Scientist: The target is a bacterial RNase H type-1 domain-containing protein, possibly just one domain of it. The site spans two helical stretches and the loops that follow them, and the binder is a 73-residue minibinder.

Target sequence: MSAPAALHLYVDGASRGNPGEAAFGVHVTDERGRTVAELKGYLGRATNNVAEYQALVHGLRWAFEQGARRVKVFSDSELLVRQMGGAYRVKNPGLLALHREARELRGRFEHTSIAHVPRERNREADRLANLALDERAAKPE

Starting binder: DADLRALRAGLARVERMPDDDPGSFTAKRFFREFREGLSQEMFRRLARASLPADLSTRRSAVEFARSFIRAQQ

Folding the sequences together gives this model.
């Protein structure tokens, strides 16, 4: 019996400055690479690492709400991947809360994995994050 | 109602889980017991309702499931 199909989540955070205006992007595909959903959102001011974690959390939450059983996450953040894999401790208080939330969400799925990908293979998530920043700039408060 | 029967069956399976071993109960096991027999739409409702709920223990998970099922009637 084959395992249920997985959603692939390409996650990326963007900030203009560190900290700066920040946003997240999540490109959701099926196992064949076909687009299932495109997620984005403005985060206010944040560091790049916080934006990366926010992308992870938003992607996992969305996938779980859709009833996904299996999720494979791809991130171009080496720090996030190593911290989520347990190789690095999370000592930064601003990241610790997000790290804990991501771990709790992962525990709800039948299977999750998080792997690093080069930036050039994460272009759609990057585009979505930057689109959210551009849309925010076009509609002032 | 097939979804309501499936929800009740899932609750019964969780209620019968042993609660004496460390780590015997997990959110993963909870959702596994409810996926069988539920429509995709009902599972999505369950999943969304569960986001604020405490699923760290069998007792709290049973409380959540009972409340959720009551709301579907």
């Amino acid at each position: 019996m084959s395992a249920p199909a997985a959603l692939h989540l390409y996650v990326d955070g963007a900030s203009r400055g560190n900290p700066g205006e920040a946003a997240f992007g999540v490109h959701v595909t099926d196992e064949r690479g076909r687009t299932v959903a495109e997620l984005k959102g403005y985060l206010g001011r944040a560091t790049n690492n916080v934006a990366e974690y926010q992308a992870l959390v938003h992607g996992l939450r969305w996938a779980f709400e859709q009833g996904a059983r299996r999720v494979k996450v791809f991130s171009d953040s080496e720090l996030l991947v190593r911290q989520m894999g347990g190789a690095y401790r999370v000592k930064n208080p601003g990241l610790l809360a997000l790290h804990r939330e991501a771990r709790e969400l992962r525990g709800r799925f039948e299977h999750t994995s998080i792997a690093h990908v080069p930036r050039e293979r994460n272009r759609e998530a990057d585009r979505l994050a930057n689109l959210a920043l551009d849309e925010r700039a076009a509609k002032p408060e | 109602d097939a979804d309501l029967r499936a929800l009740r069956a899932g609750l019964a399976r969780v209620e019968r889980m042993p609660d004496d071993d460390p780590g015997s109960f997990t959110a993963k096991r909870f959702f596994r017991e409810f996926r069988e027999g539920l429509s995709q739409e009902m599972f999505r409702r369950l999943a969304r309702a569960s986001l604020p709920a405490d699923l760290s223990t069998r007792r709290s998970a049973v409380e959540f499931a009972r409340s959720f099922i009551r709301a579907q009637q």

Colleague: All the structures and outcomes here are computed, and none has been checked by experiment. One side of the target's site runs from Arg61 to Arg69, and the other surrounds Arg108. Each variant is built on the incumbent, the best design so far, and compared with it.

Scientist: What does p.Ser50Ile do, in the binder's third helix?

Colleague: Predicted affinity falls sharply. Ser50 hydrogen-bonds to the target's Arg108 through both backbone and side chain, whereas the variant has no reliable bound arrangement. Isoleucine removes the hydroxyl and adds branched bulk, and either could be responsible.

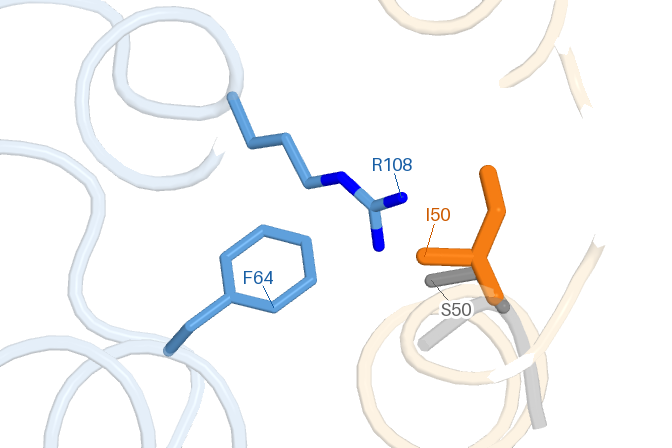
The p.Ser50Ile swap, with the old side chain gray, the new one orange, and target residues Phe64 and Arg108 blue. These views use one predicted model apiece and draw its polar contacts as dashes; the text counts only contacts that most of the models share.

Scientist: And p.Ala27Asp, in the second helix?

Colleague: It is strongly disfavored by the calculation. Ala27 rests against the target's Arg108, and with aspartate the binder cannot be placed with confidence. An acid beside arginine sounds attractive, but this spot may lack room for a carboxylate.

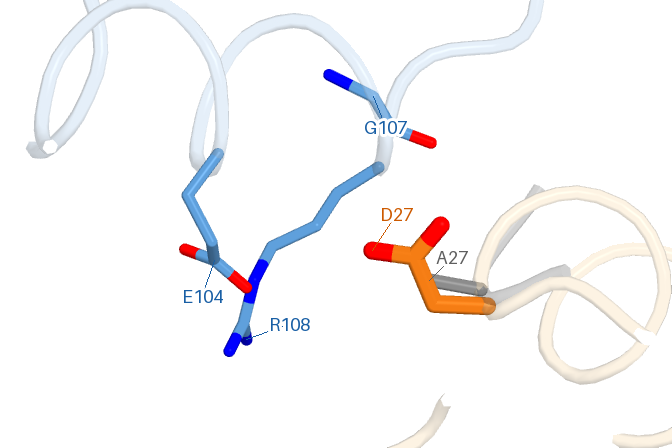
The p.Ala27Asp variant laid onto the earlier pose, with target residues Glu104, Gly107 and Arg108.

Scientist: How about p.Arg35Leu, in the loop after that helix?

Colleague: Predicted affinity falls steeply. Arg35 hydrogen-bonds to the backbone of the target's Gly67 and lies against its Arg69, despite their like charges. Leucine gives no convincing complex. Its side chain cannot donate hydrogen bonds, which probably outweighs any relief from repulsion.

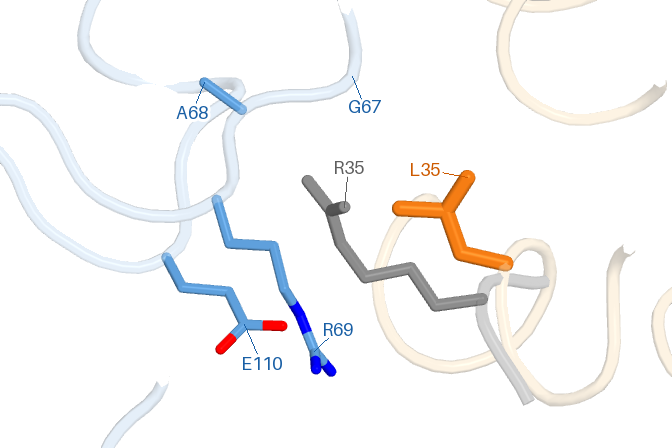
The p.Arg35Leu variant superimposed on the earlier pose, with target residues Gly67, Ala68, Arg69 and Glu110.

Scientist: What happens with p.Phe43Met, in the third helix?

Colleague: The calculation disfavors it heavily. Phe43 covers the target's Gly67, while the methionine variant finds no dependable docking position. Glycine leaves its backbone accessible, and a flat ring plausibly covers that surface better than a flexible chain.

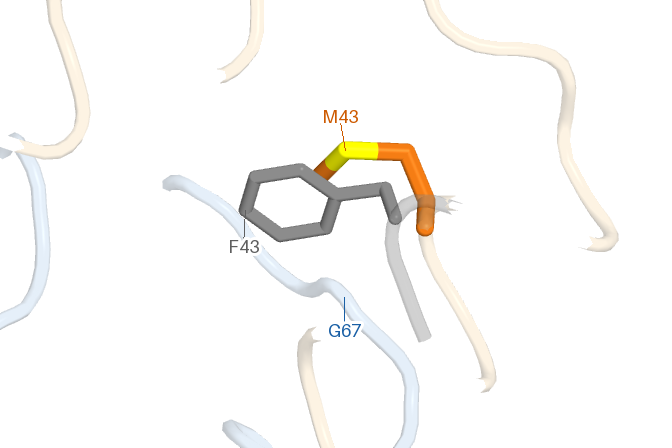
The p.Phe43Met swap beside the target's Gly67.

Scientist: Back at position 50, what about p.Ser50Tyr?

Colleague: Predicted affinity falls. Tyrosine leans on the target's Arg108 but makes neither of serine's hydrogen bonds. The binder's Pro52 gains contact with target Glu104, yet its Ala27 and Phe31 come off Arg108, and its Lys28 loses a hydrogen bond to the target's Glu110 backbone. Together with isoleucine, this suggests the position suits something small and polar.

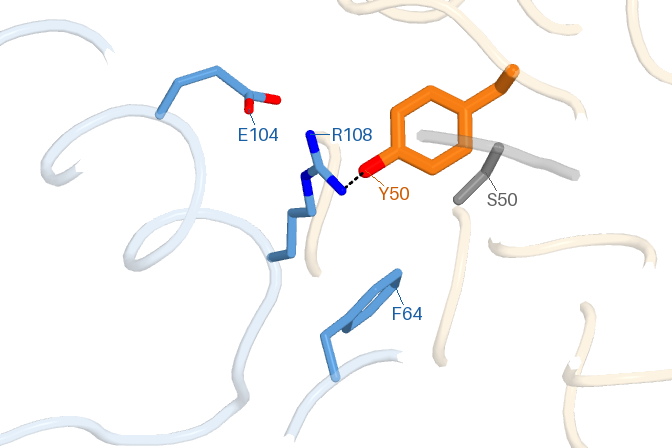
The p.Ser50Tyr swap with target residues Phe64, Glu104 and Arg108.

Scientist: How does p.Ala47Ile fare, one turn earlier?

Colleague: It is disfavored by a wide margin. Ala47 sits against the target's Phe64, and isoleucine leaves the binder's placement uncertain. A methyl group may be all that fits between these helices.

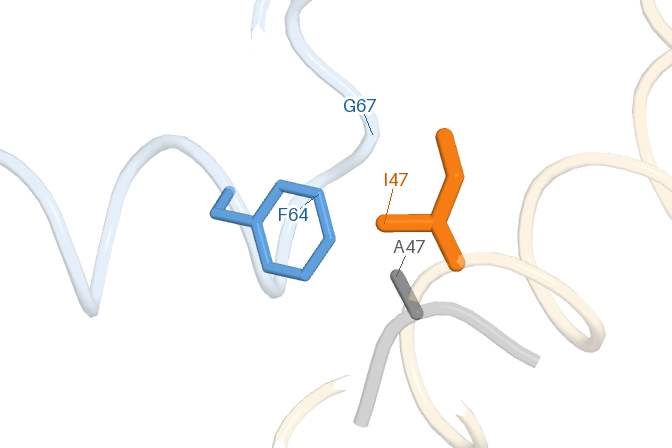
The p.Ala47Ile swap with target residues Phe64 and Gly67.

Scientist: And next door, p.Leu46Phe?

Colleague: Predicted affinity rises sharply, and this variant becomes the incumbent. Neither leucine nor phenylalanine here keeps steady contact with the target. Elsewhere, the binder's Arg35 gains a hydrogen bond to the backbone of target Arg108, while its Lys28 loses the one to the backbone of target Glu110. The ring might adjust the binder's internal packing, but the contacts alone do not explain so large a gain.

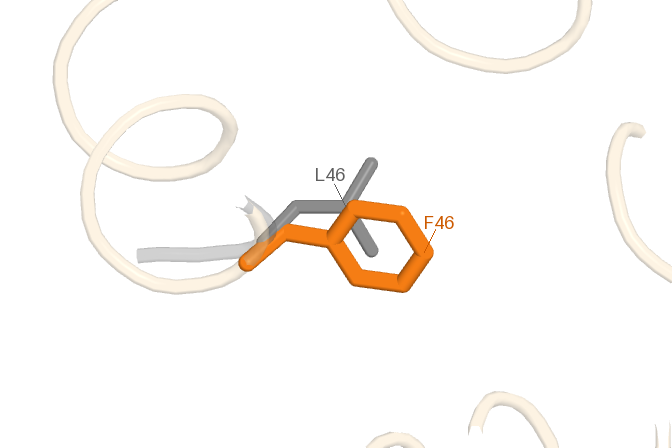
The p.Leu46Phe swap, with no target residue near enough to draw.

Scientist: With Phe46 in place, what does p.Phe31Gly do?

Colleague: It brings a large fall in predicted affinity. From the second helix, Phe31 touches both Phe64 and Arg108 of the target, and glycine holds neither. The binder's Leu51 gains contacts with target Arg61 and Arg108, but its Ala27 leaves Arg108, and its Arg35 loses hydrogen bonds to the target backbone at Ala68 and Arg108. The ring appears to bridge the two sides of the site, and glycine may also loosen the helix.

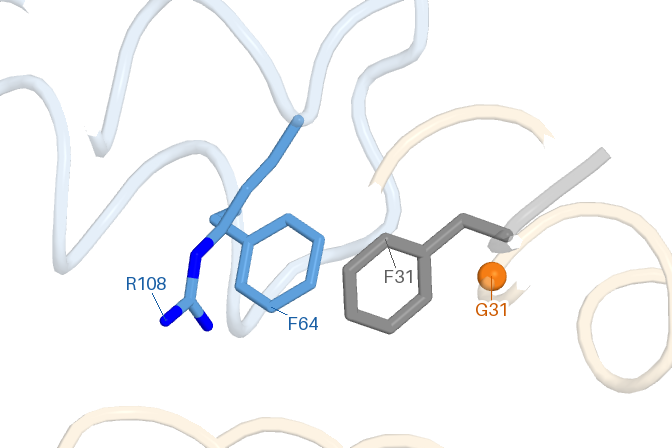
The p.Phe31Gly swap with target residues Phe64 and Arg108.

Scientist: What about p.Arg8Lys, in the first helix?

Colleague: Predicted affinity is essentially unchanged, so the incumbent stays. Neither residue has lasting contact with the target, and the positive charge is preserved.

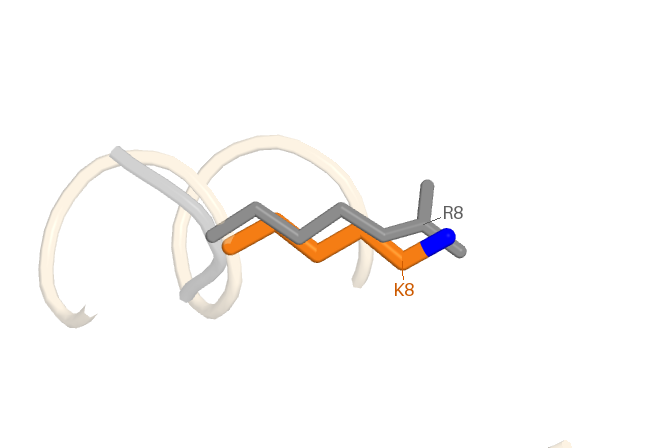
The p.Arg8Lys swap, with no target residue within drawing range.

Scientist: And p.Arg44Ala, in the third helix?

Colleague: The calculation disfavors it. Arg44 lies along the target's Gln66 and hydrogen-bonds to its backbone, whereas alanine only grazes neighboring Glu65. The binder's Arg35 also loses its bond to target Gly67. Alanine presumably lacks both the reach and the donor groups for this edge of the site.

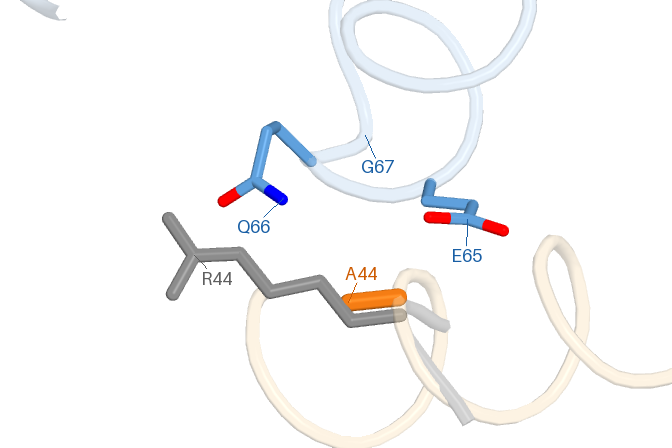
The p.Arg44Ala swap with target residues Glu65, Gln66 and Gly67.

Scientist: What comes of p.Leu55Phe, in the loop after that helix?

Colleague: Predicted affinity falls a long way. Leu55 brushes the target's Glu104 and Arg108, and phenylalanine brushes only Arg108. The binder's Phe43 gains contact with target Phe64, while its Arg44 shifts its packing from target Gln66 to Glu65. These modest changes leave the size of the fall unexplained.

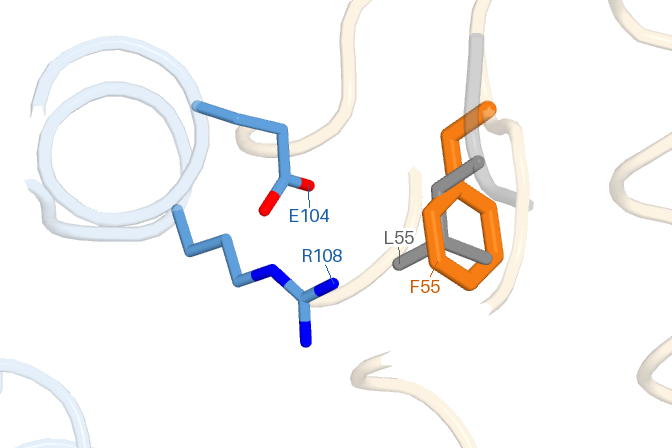
The p.Leu55Phe swap with target residues Glu104 and Arg108.

Scientist: How about p.Ser67Ala, in the binder's fourth helix?

Colleague: It comes out about level, and the swap is not kept. Neither serine nor alanine engages the target consistently, so the hydroxyl seems to matter little.

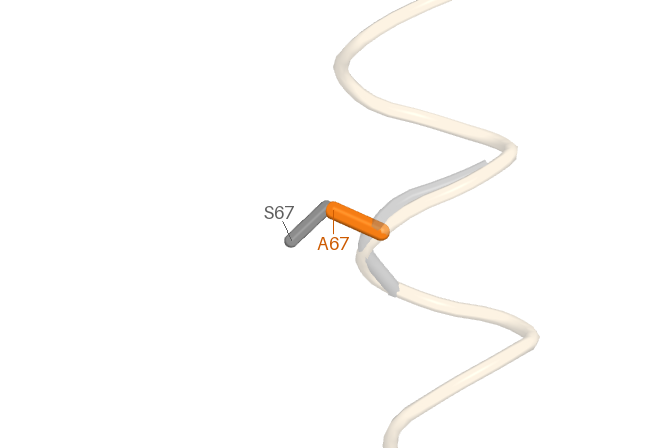
The p.Ser67Ala swap, with no target residue close enough to show.

Scientist: And p.Lys28His, in the second helix?

Colleague: This one is disfavored by the calculation. Like lysine, histidine makes a backbone-to-backbone hydrogen bond with the target's Gly107 and touches its Phe109 and Glu110. The losses lie elsewhere: binder Arg32's salt bridge to target Glu110, binder Arg35's bond to the target's Ala68 backbone, and binder Arg44's packing against target Gln66. A swap can apparently preserve its own contacts while unsettling others.

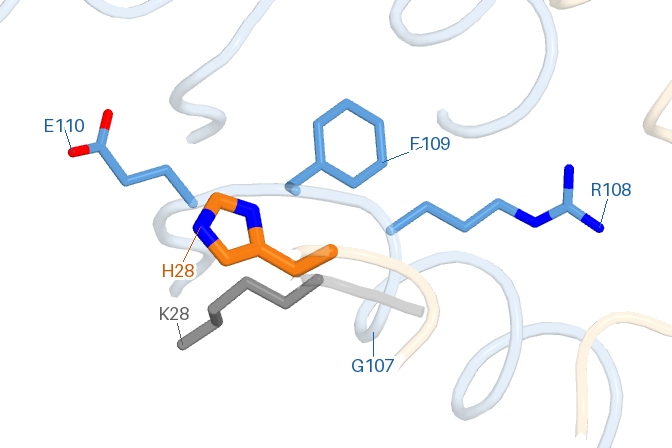
The p.Lys28His swap with target residues Gly107, Arg108, Phe109 and Glu110.

Scientist: Returning to position 44, what does p.Arg44Glu do?

Colleague: Predicted affinity falls drastically. Where arginine engages the target's Gln66, glutamate yields no trustworthy complex. Like alanine, it cannot donate a side-chain hydrogen bond to that backbone, and repulsion from the target's Glu65 may explain why it fares worse still.

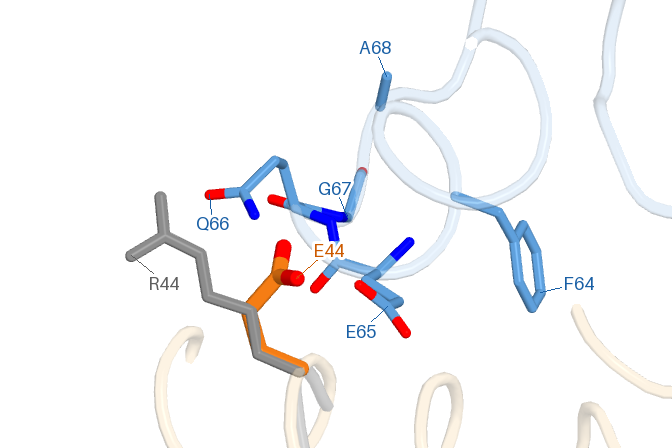
The p.Arg44Glu variant laid onto the earlier pose, with target residues Phe64 through Ala68.

Scientist: What about p.Leu51Arg, late in the third helix?

Colleague: The calculation strongly disfavors it. Leu51 rests on the target's Glu65, but arginine, rather than pairing with that acid, merely skims target Arg108. Some new packing appears elsewhere, while the binder's Lys28 loses its bond to target Gly107 and its Arg35 loses those to target Ala68 and Arg108. The long, charged side chain seems to shift how the binder sits.

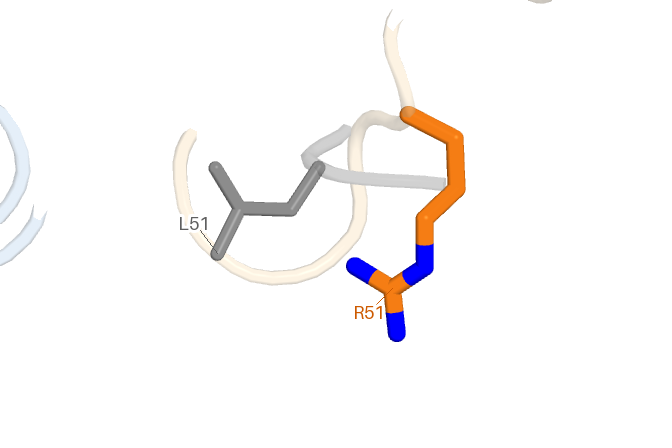
The p.Leu51Arg swap with the old binder laid onto the new pose and no target residue near enough to draw.

Scientist: And at position 43 again, p.Phe43Trp?

Colleague: It is favored by the calculation and becomes the incumbent. Tryptophan keeps the contact with the target's Gly67, adds packing against its Phe64, and hydrogen-bonds to the Phe64 backbone. Binder Arg35 gains a bond from its own backbone to target Arg69, and binder Ala47 reaches target Glu65. Binder Leu51 moves from Glu65 to target Arg61, while binder Arg44 stops packing against target Gln66. Given the methionine result, an aromatic face seems useful here, and indole adds an NH donor.

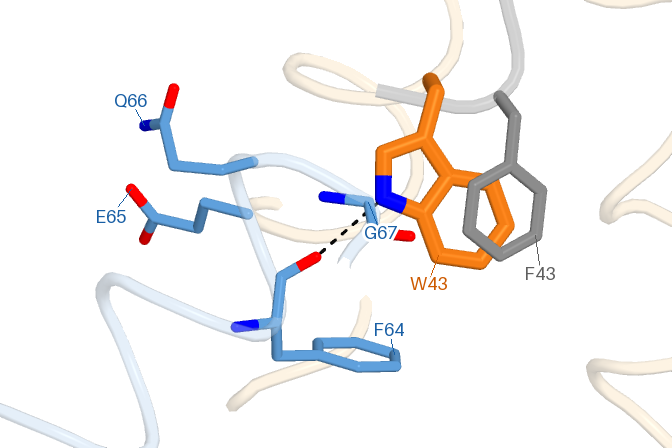
The p.Phe43Trp swap with target residues Phe64, Glu65, Gln66 and Gly67.

Scientist: With Trp43 and Phe46 carried forward, how does p.Ala47Pro do?

Colleague: Predicted affinity falls severely. Ala47 nestles against the target's Phe64 and Glu65, and with proline no clear binding mode emerges. Proline probably distorts the helix and, like isoleucine, may crowd a tight spot.

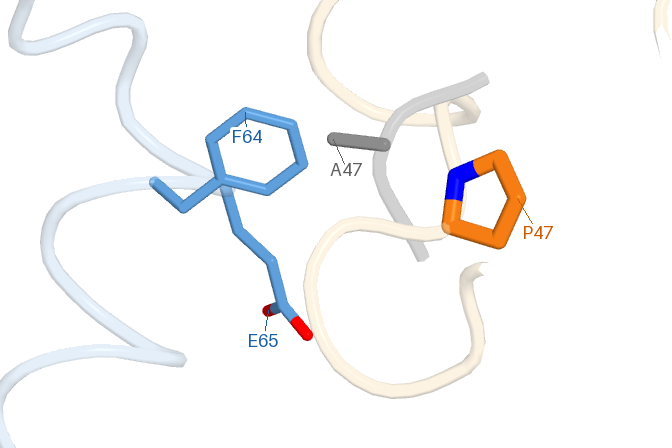
The p.Ala47Pro variant superimposed on the earlier pose, with target residues Phe64 and Glu65.

Scientist: What about p.Leu55Lys?

Colleague: The calculation disfavors the swap. Leucine makes only glancing contact with the target's Arg108, and lysine puts a like charge beside it. Binder Ala53 gains a backbone hydrogen bond to Arg108, but binder Asp54 approaches the similarly charged target Glu104, and binder Arg35 loses its bonds to target Gly67, Ala68 and Arg69. Repulsion may contribute, though the fall with neutral phenylalanine suggests that shape matters in this loop too.

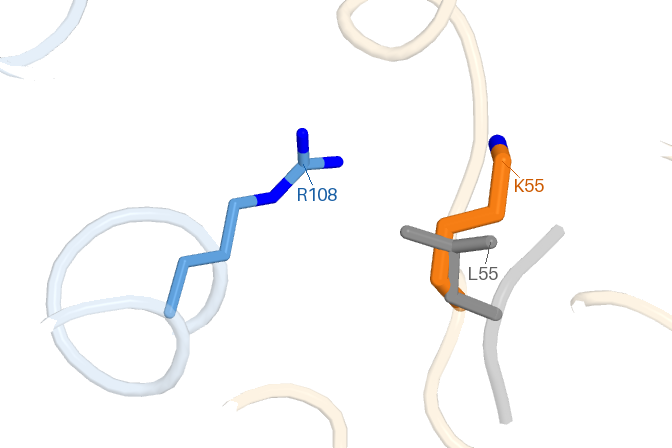
The p.Leu55Lys swap beside the target's Arg108.

Scientist: Which design is best overall?

Colleague: The one carrying p.Phe43Trp+p.Leu46Phe. Its predicted affinity is far above that of the start, and its interface is modelled with confidence.

Final binder: DADLRALRAGLARVERMPDDDPGSFTAKRFFREFREGLSQEMWRRFARASLPADLSTRRSAVEFARSFIRAQQ

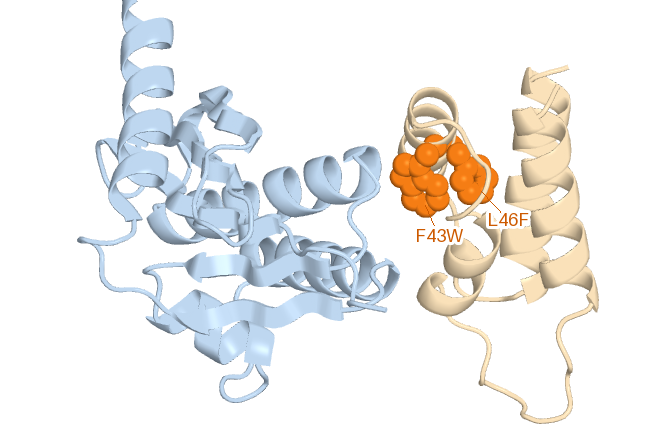
The whole final complex, with the target pale blue, the binder pale orange, and the side chains changed by p.Phe43Trp+p.Leu46Phe as orange spheres.

Scientist: So what does this target want from a binder?

Colleague: The predictions favor aromatic packing flanked by small residues. On the binder, that means Phe31 spanning the target's Phe64 and Arg108, and Trp43 covering the target's Phe64 and Gly67 while donating a hydrogen bond. Binder positions 27 and 47 suit alanine, and position 50 suits a serine that bonds to target Arg108. Phenylalanine is preferred at 46, apparently for indirect reasons.

Around that center, they favor hydrogen bonds to the target's backbone, especially from binder Arg35 and the main chain of Lys28. Arginine is also preferred at 44, though that comparison predates Trp43. In the final model, binder Arg32, Glu36 and Arg48 form salt bridges with target Glu110, Arg69 and Glu65, respectively, but no swap isolates their value.

The predictions argue against bulk or proline at the small positions, acids at 27 or 44, histidine at 28, removing the rings at 31 or 43, and stripping the donor groups from 35. They also favor keeping leucine at 51 and 55, rather than a positive charge at either or phenylalanine at 55.